# Fitting a nanobody to a DUF86 domain-containing protein

How do you cover a greasy surface with charges around its edge? That is the problem posed by a mostly helical site on a DUF86 domain-containing protein from unclassified Betaproteobacteria, where leucine, isoleucine, alanine and glycine lie among arginine, lysine and aspartate.

The target sequence: MVDRDVVLRKSEAIEHHTSRLRDKMPVQAAALEANESLLNDVCFDLLQAVQACIDLAVHACTHEALGVPSSPSTAFALLANHGVIEAPLADRLSRAAGLRNIIVHRYTDLAASKLADAINAGLTDLDDFAAALRARAGTRHAQ

The starting nanobody: QVQLQESGGGLVQPGGSLRLSCAASGTFSGFLSAGWYRQAPGKERELVASISFSDKIKYAESVEGRFTISRDNVKNTLYLQMNSLKPEDTAMYYCRDYLINSWGQGTQVTVSS

In silico complex, binder last:
Amino acid sequence: MVDRDVVLRKSEAIEHHTSRLRDKMPVQAAALEANESLLNDVCFDLLQAVQACIDLAVHACTHEALGVPSSPSTAFALLANHGVIEAPLADRLSRAAGLRNIIVHRYTDLAASKLADAINAGLTDLDDFAAALRARAGTRHAQ
Amino acid sequence: QVQLQESGGGLVQPGGSLRLSCAASGTFSGFLSAGWYRQAPGKERELVASISFSDKIKYAESVEGRFTISRDNVKNTLYLQMNSLKPEDTAMYYCRDYLINSWGQGTQVTVSS
């Protein structure tokens, strides 16, 4: 069973960082290219939000005995295979985890336009995931 | 360093099908924004198909309805399903990952009777 305190803490982390990103939206590629401080802030908040989603997904897989994920992508896929989230959402979250990995390994070489597109299109998915896991923790622990 | 490698090319008759694959070495490429290009002898390299982070897909007019781009984020693999192949599709095919700005080495597709 998911730990309610872990779910709440990770959900709050997701929402904190997505809120900071929303305050900067719409993110313009030209602004990221021209302002390294903005790029760093955007990348930091994105990394933190996505990592919290990954941590929450792994926690849910482990504590609900859905399988042992070998990667963030397999964690989201396991959740979808067991009906915790919709398959299209799991696919988009897996791409977000991939983006986080690229940022960690190739921070200075990122294509700003592709990063801006990903952020402007994808923030809702992170919040939707947090909401789904928060709802699951409330339902299961209310019993 | 990330290396991209295409496979699945070959010789095929007109009307036939091929499925190209592009695999990445290392752990950080997922083809999150990626595309397929081709270059026929004596011609410039041209976009065949692309897929964005948000699943927006574009095709060259000459291949629309016949080719399908897709990806598998778990396997870090990009695909191009090519159906109803024509001699005009004969070219070297290259994959590209836009986020890390890397190209594959190419795979030859030859369509001839």

Every structure here, like every gain, loss or tie, is a computational estimate rather than a measurement. Each round compares a variant with the incumbent, the best design so far. Residues are numbered sequentially along each chain, not by an antibody scheme.

1. What does p.Leu32Val do in the binder's first binding loop, CDR1? It is predicted to stabilize the complex and is kept. Leucine lies against target Arg95, Gly98, Leu99 and Ile102, while the shorter valine gives up Ile102. Binder Asn73 also gains a backbone hydrogen bond to target Asp91, so the smaller side chain may let the nanobody settle differently.

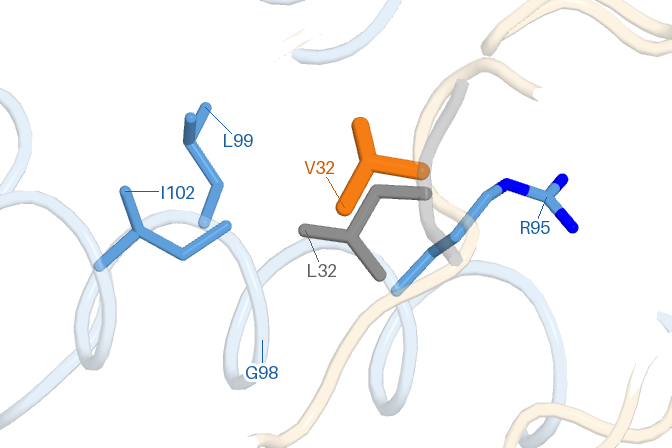
The p.Leu32Val replacement, with the old side chain in gray, the new one in orange, and target Arg95, Gly98, Leu99 and Ile102 in blue. Here and below, any dashes link polar atoms that lie close in one sampled model; only those that persist from model to model count as bonds in the text.

2. How does p.Tyr98Met fare in CDR3? It comes out ahead in the prediction and joins the incumbent. Both side chains rest on target Lys114. Flexible methionine may suit the lysine's hydrocarbon stem better than a rigid ring does, though the contacts do not settle this.

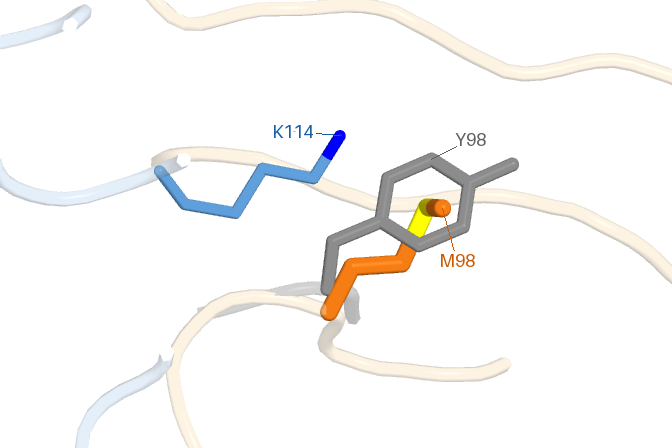
The p.Tyr98Met replacement beside target Lys114.

3. What about p.Ser52His in CDR2? This is a much poorer predicted binder, so the incumbent stays. Serine only grazes target Asp117, and histidine only grazes target Lys114. Packing also changes around CDR3, but nothing clearly explains so large a loss.

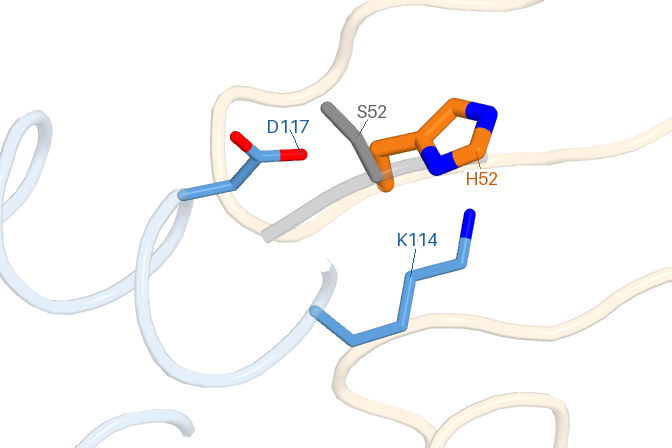
The p.Ser52His replacement with target Lys114 and Asp117.

4. What happens with p.Phe28Glu in CDR1? The variant is a better predicted binder and takes over. The incumbent's phenylalanine leans on target Ile102, whereas glutamate merely brushes Gly98, Asn101 and Ile102. Binder Ile100 picks up packing against target Ile102 and Asp109. Possibly position 28 is exposed enough to prefer a water-loving side chain.

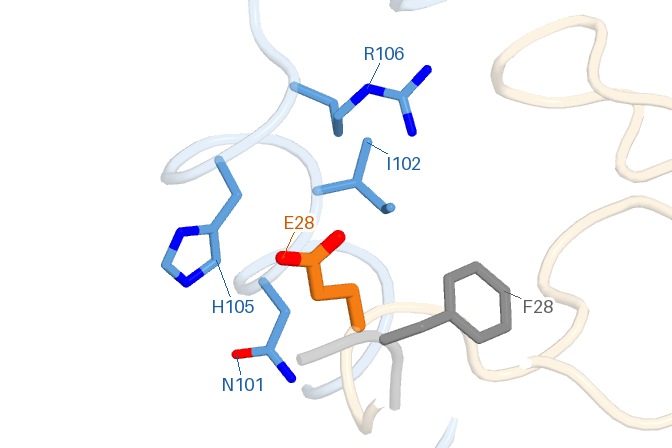
The p.Phe28Glu replacement with target Asn101, Ile102, His105 and Arg106.

5. How do p.Val32Phe, p.Phe53Trp and p.Ser54Ala work together across CDR1 and CDR2? They come out far behind in the prediction and are dropped. In the incumbent, Val32 covers target Gly98 and Leu99, while Phe53 lies against target Arg95, Ala118 and Gly122. The variant cannot be placed reliably. Crowding by larger rings is plausible, but no single replacement can be blamed.

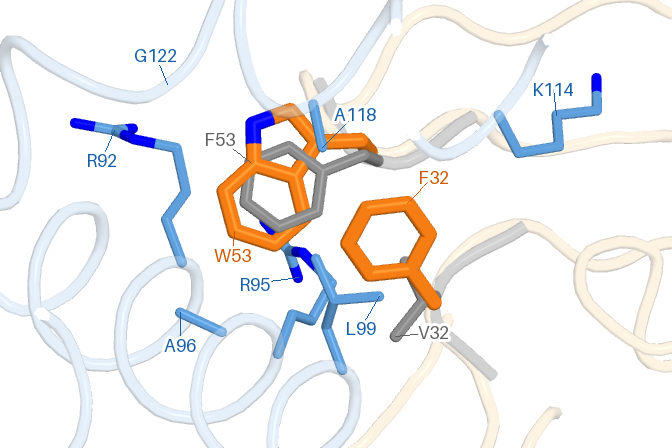
The p.Phe53Trp and p.Val32Phe replacements with target residues including Arg95, Leu99, Ala118 and Gly122.

6. What is the effect of p.Leu99Glu in the binder's CDR3? It is predicted to destabilize the complex greatly, so leucine stays. That leucine nestles among target Leu99, Ile102, Leu110 and Lys114, with a backbone-to-backbone hydrogen bond to Ala111. Glutamate retains only the Ile102 and Lys114 contacts, probably leaving a hydrophobic patch poorly covered.

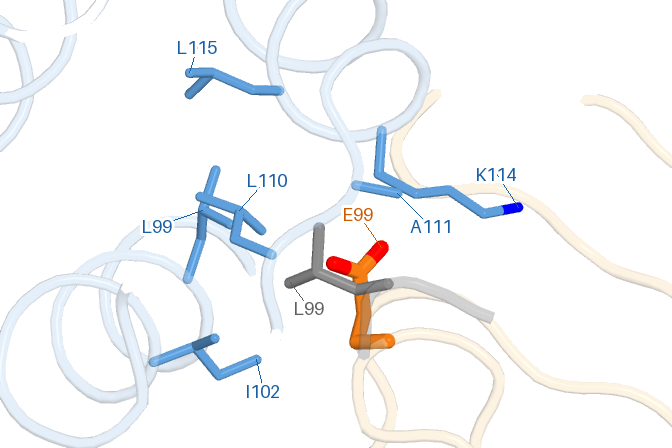
The binder's p.Leu99Glu replacement with target Leu99, Ile102, Leu110, Ala111, Lys114 and Leu115.

7. Where does p.Ser33Phe in CDR1 leave the design? Far behind in the prediction, and the incumbent holds. Serine sits against target Lys114, and phenylalanine reaches Asp117 as well. In this setting, the ring may shield charged groups from water without finding much nonpolar surface in return.

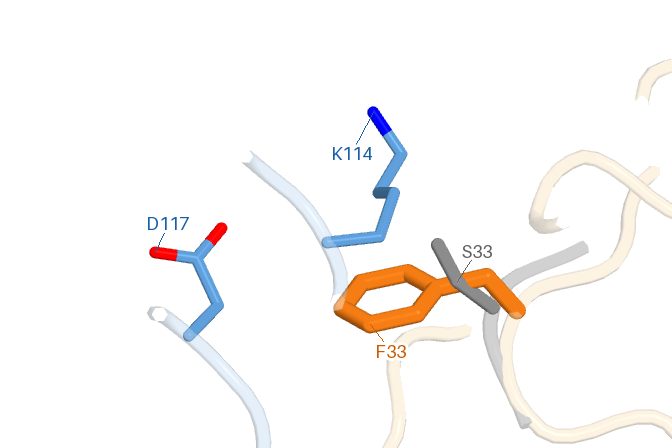
The p.Ser33Phe replacement with target Lys114 and Asp117.

8. What comes of p.Ser54Thr in CDR2? The result is a much poorer predicted binder, which is set aside. Either residue scarcely reaches target Ala121, but the binder's neighboring Phe53 loses contact with target Gly122. The added methyl group may disturb the loop, although the contacts hardly account for the size of the effect.

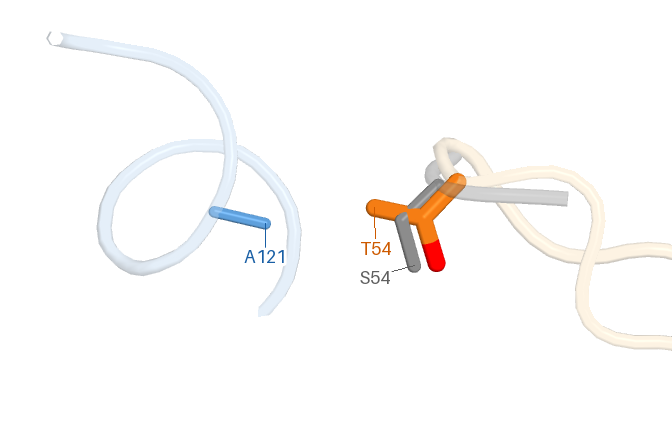
The p.Ser54Thr replacement near target Ala121.

9. How does CDR1 respond to p.Gly30Asp? The replacement is predicted to destabilize the complex and is not kept. Aspartate presses on target Gly98, which glycine only skims, but binder Val32 loses target Leu99 and binder Phe53 loses target Gly122. The new contact seems to cost packing elsewhere.

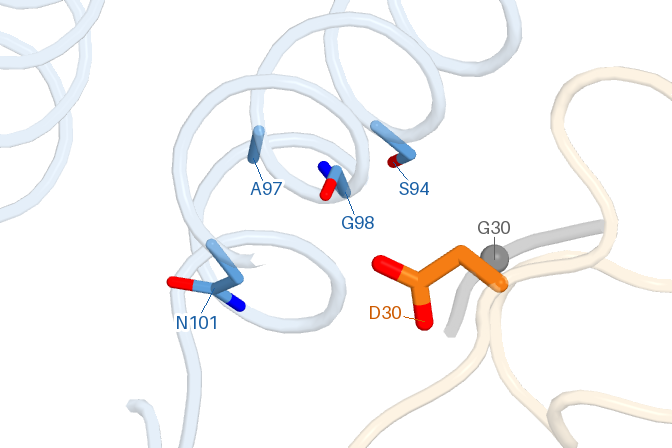
The p.Gly30Asp replacement with target Ser94, Ala97, Gly98 and Asn101.

10. And p.Leu99Asn in the binder's CDR3? It comes out far behind in the prediction and is discarded. Like glutamate, asparagine keeps target Ile102 and Lys114 but loses Leu99, Leu110 and the Ala111 hydrogen bond. Because asparagine is neutral, lost hydrophobic cover looks a likelier shared cause than charge.

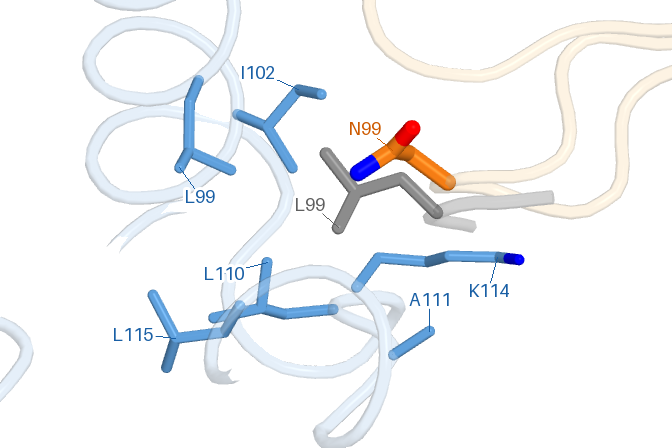
The binder's p.Leu99Asn replacement with target Leu99, Ile102, Leu110, Ala111, Lys114 and Leu115.

11. What does p.Asp55Asn do in CDR2? It is predicted to destabilize the complex sharply, so aspartate remains. The aspartate forms a salt bridge with target Arg95, whereas asparagine makes only glancing contact with Arg95 and Asp91. The two side chains are similar in size, which points to the negative charge as the useful feature.

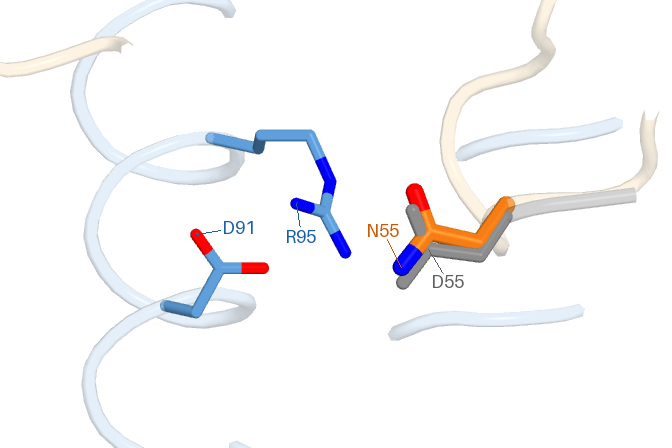
The p.Asp55Asn replacement with target Asp91 and Arg95.

12. What about p.Asp55Gly at the same position? It too gives a far poorer predicted binder and is rejected. The salt bridge to target Arg95 disappears, and glycine finds no lasting contact. Any extra loop flexibility apparently cannot make up for the missing charge.

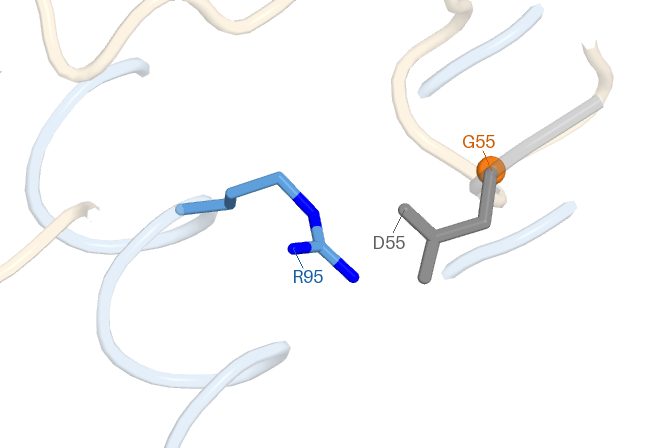
The p.Asp55Gly replacement beside target Arg95.

13. How does p.Val32Leu, restoring the original CDR1 residue, compare? It comes out behind in the prediction, and valine stays. Leucine adds target Arg95 and Ile102 to valine's Gly98 and Leu99. However, binder Phe53 loses target Gly122, and binder Asn73 loses target Asp91 and Ser94. The longer side chain may unseat other parts of the interface.

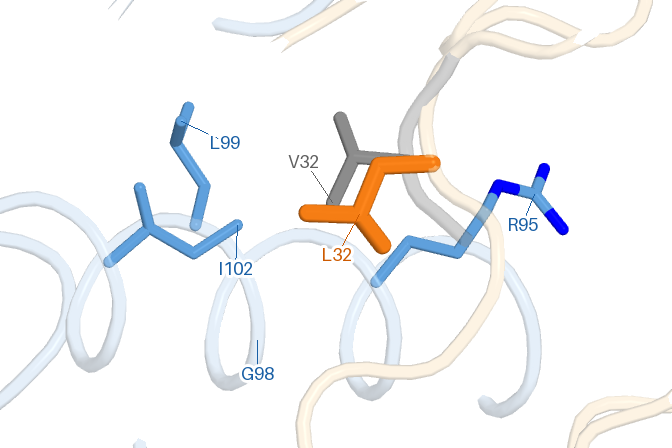
The p.Val32Leu replacement with target Arg95, Gly98, Leu99 and Ile102.

14. What follows from p.Phe53Ile and p.Asp55Ser in CDR2, plus p.Ile100Ser in CDR3? The set is predicted to destabilize the complex severely and is dropped. It removes the ring lying on target Arg95, the charge paired with that arginine, and a side chain touching target Ile102, Arg106 and Asp109. No dependable binding arrangement emerges, and the individual effects cannot be separated.

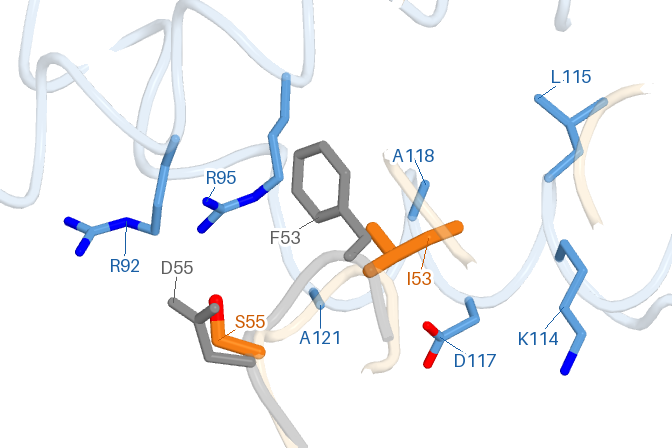
The p.Phe53Ile and p.Asp55Ser replacements, with the variant laid onto the earlier design's pose, near target residues including Arg95 and Ala118.

15. What happens when p.Ser33Phe, p.Ser52His and p.Leu99Glu arrive together, one in each binding loop? They come out ahead in the prediction and form the new incumbent, although each fell far behind alone. The nanobody shifts on the target. Where Ser33 met only target Lys114, Phe33 also covers Leu99, Ile102 and Leu110, the patch previously held by the binder's Leu99. Glu99 touches target Ile102 and forms a salt bridge with Lys114, while His52 just grazes target Lys114 and Asp117. The ring plausibly takes over the hydrophobic job and frees glutamate to pair with lysine, but the gain belongs to the combination.

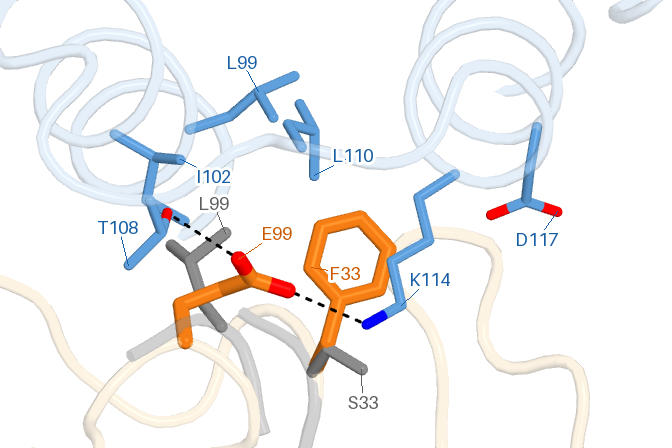
The p.Leu99Glu and p.Ser33Phe replacements, with the old binder laid onto the new pose, near target Leu99, Ile102, Leu110 and Lys114.

16. What does p.Phe33Asp do in CDR1? It yields a much poorer predicted binder, so phenylalanine stays. The ring spanning target Leu99, Ile102, Leu110 and Lys114 gives way to a short, charged side chain, and the nanobody's placement becomes uncertain. With glutamate already at binder position 99, the patch probably lacks adequate nonpolar cover.

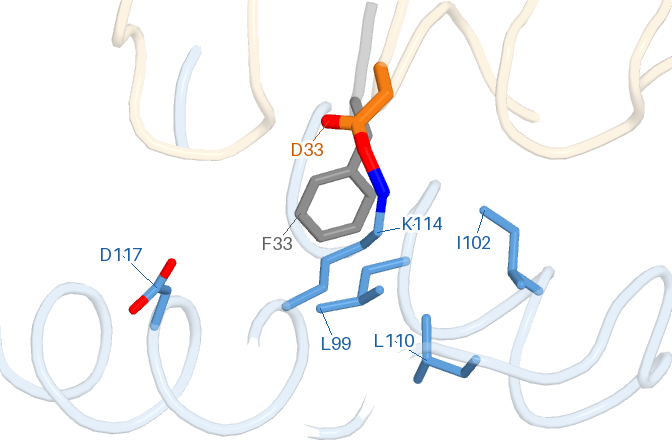
The p.Phe33Asp replacement with target Leu99, Ile102, Leu110, Lys114 and Asp117.

The best design overall comes from round 15 and is a far better predicted binder than the starting nanobody, with a confidently modelled interface. It carries p.Phe28Glu, p.Leu32Val, p.Ser33Phe, p.Ser52His, p.Tyr98Met and p.Leu99Glu.

Its sequence: QVQLQESGGGLVQPGGSLRLSCAASGTESGFVFAGWYRQAPGKERELVASIHFSDKIKYAESVEGRFTISRDNVKNTLYLQMNSLKPEDTAMYYCRDMEINSWGQGTQVTVSS

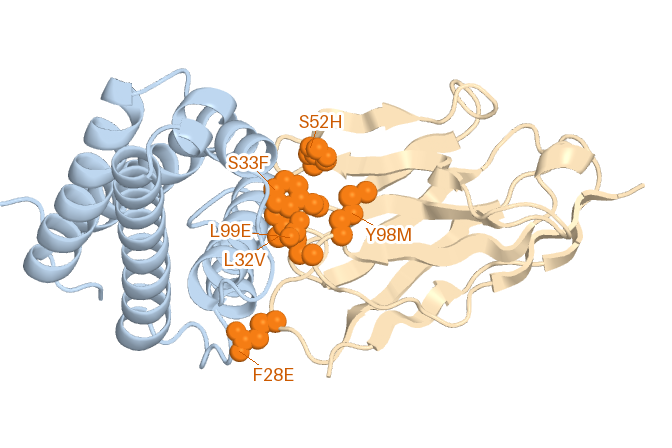
The whole final complex, with the target in pale blue, the binder in pale orange, and side chains that differ from the start as orange spheres.

So what does this target want? The predictions favor hydrophobic cover over its Leu99, Ile102 and Leu110. The binder can supply this with leucine at position 99 or, better, with Phe33 accompanied by His52 and Glu99, which pairs with target Lys114. They also favor a negative charge at binder position 55, facing target Arg95.

Around these contacts, the favored binder has a compact valine at 32 over target Gly98 and Leu99, glutamate at 28 and methionine at 98. Its Phe53 ring spans target Arg95, Ala96, Leu99, Ala118 and Gly122, though that position is never varied alone. Binder Ser54 hydrogen-bonds to target Asp117, and framework Asn73 to target Asp91 and Arg95.

The predictions discourage neutralizing binder position 55, enlarging 32 or 54, placing aspartate at 30, or leaving both 33 and 99 polar. They also favor treating Phe33, His52 and Glu99 as a package, since each is costly when introduced alone.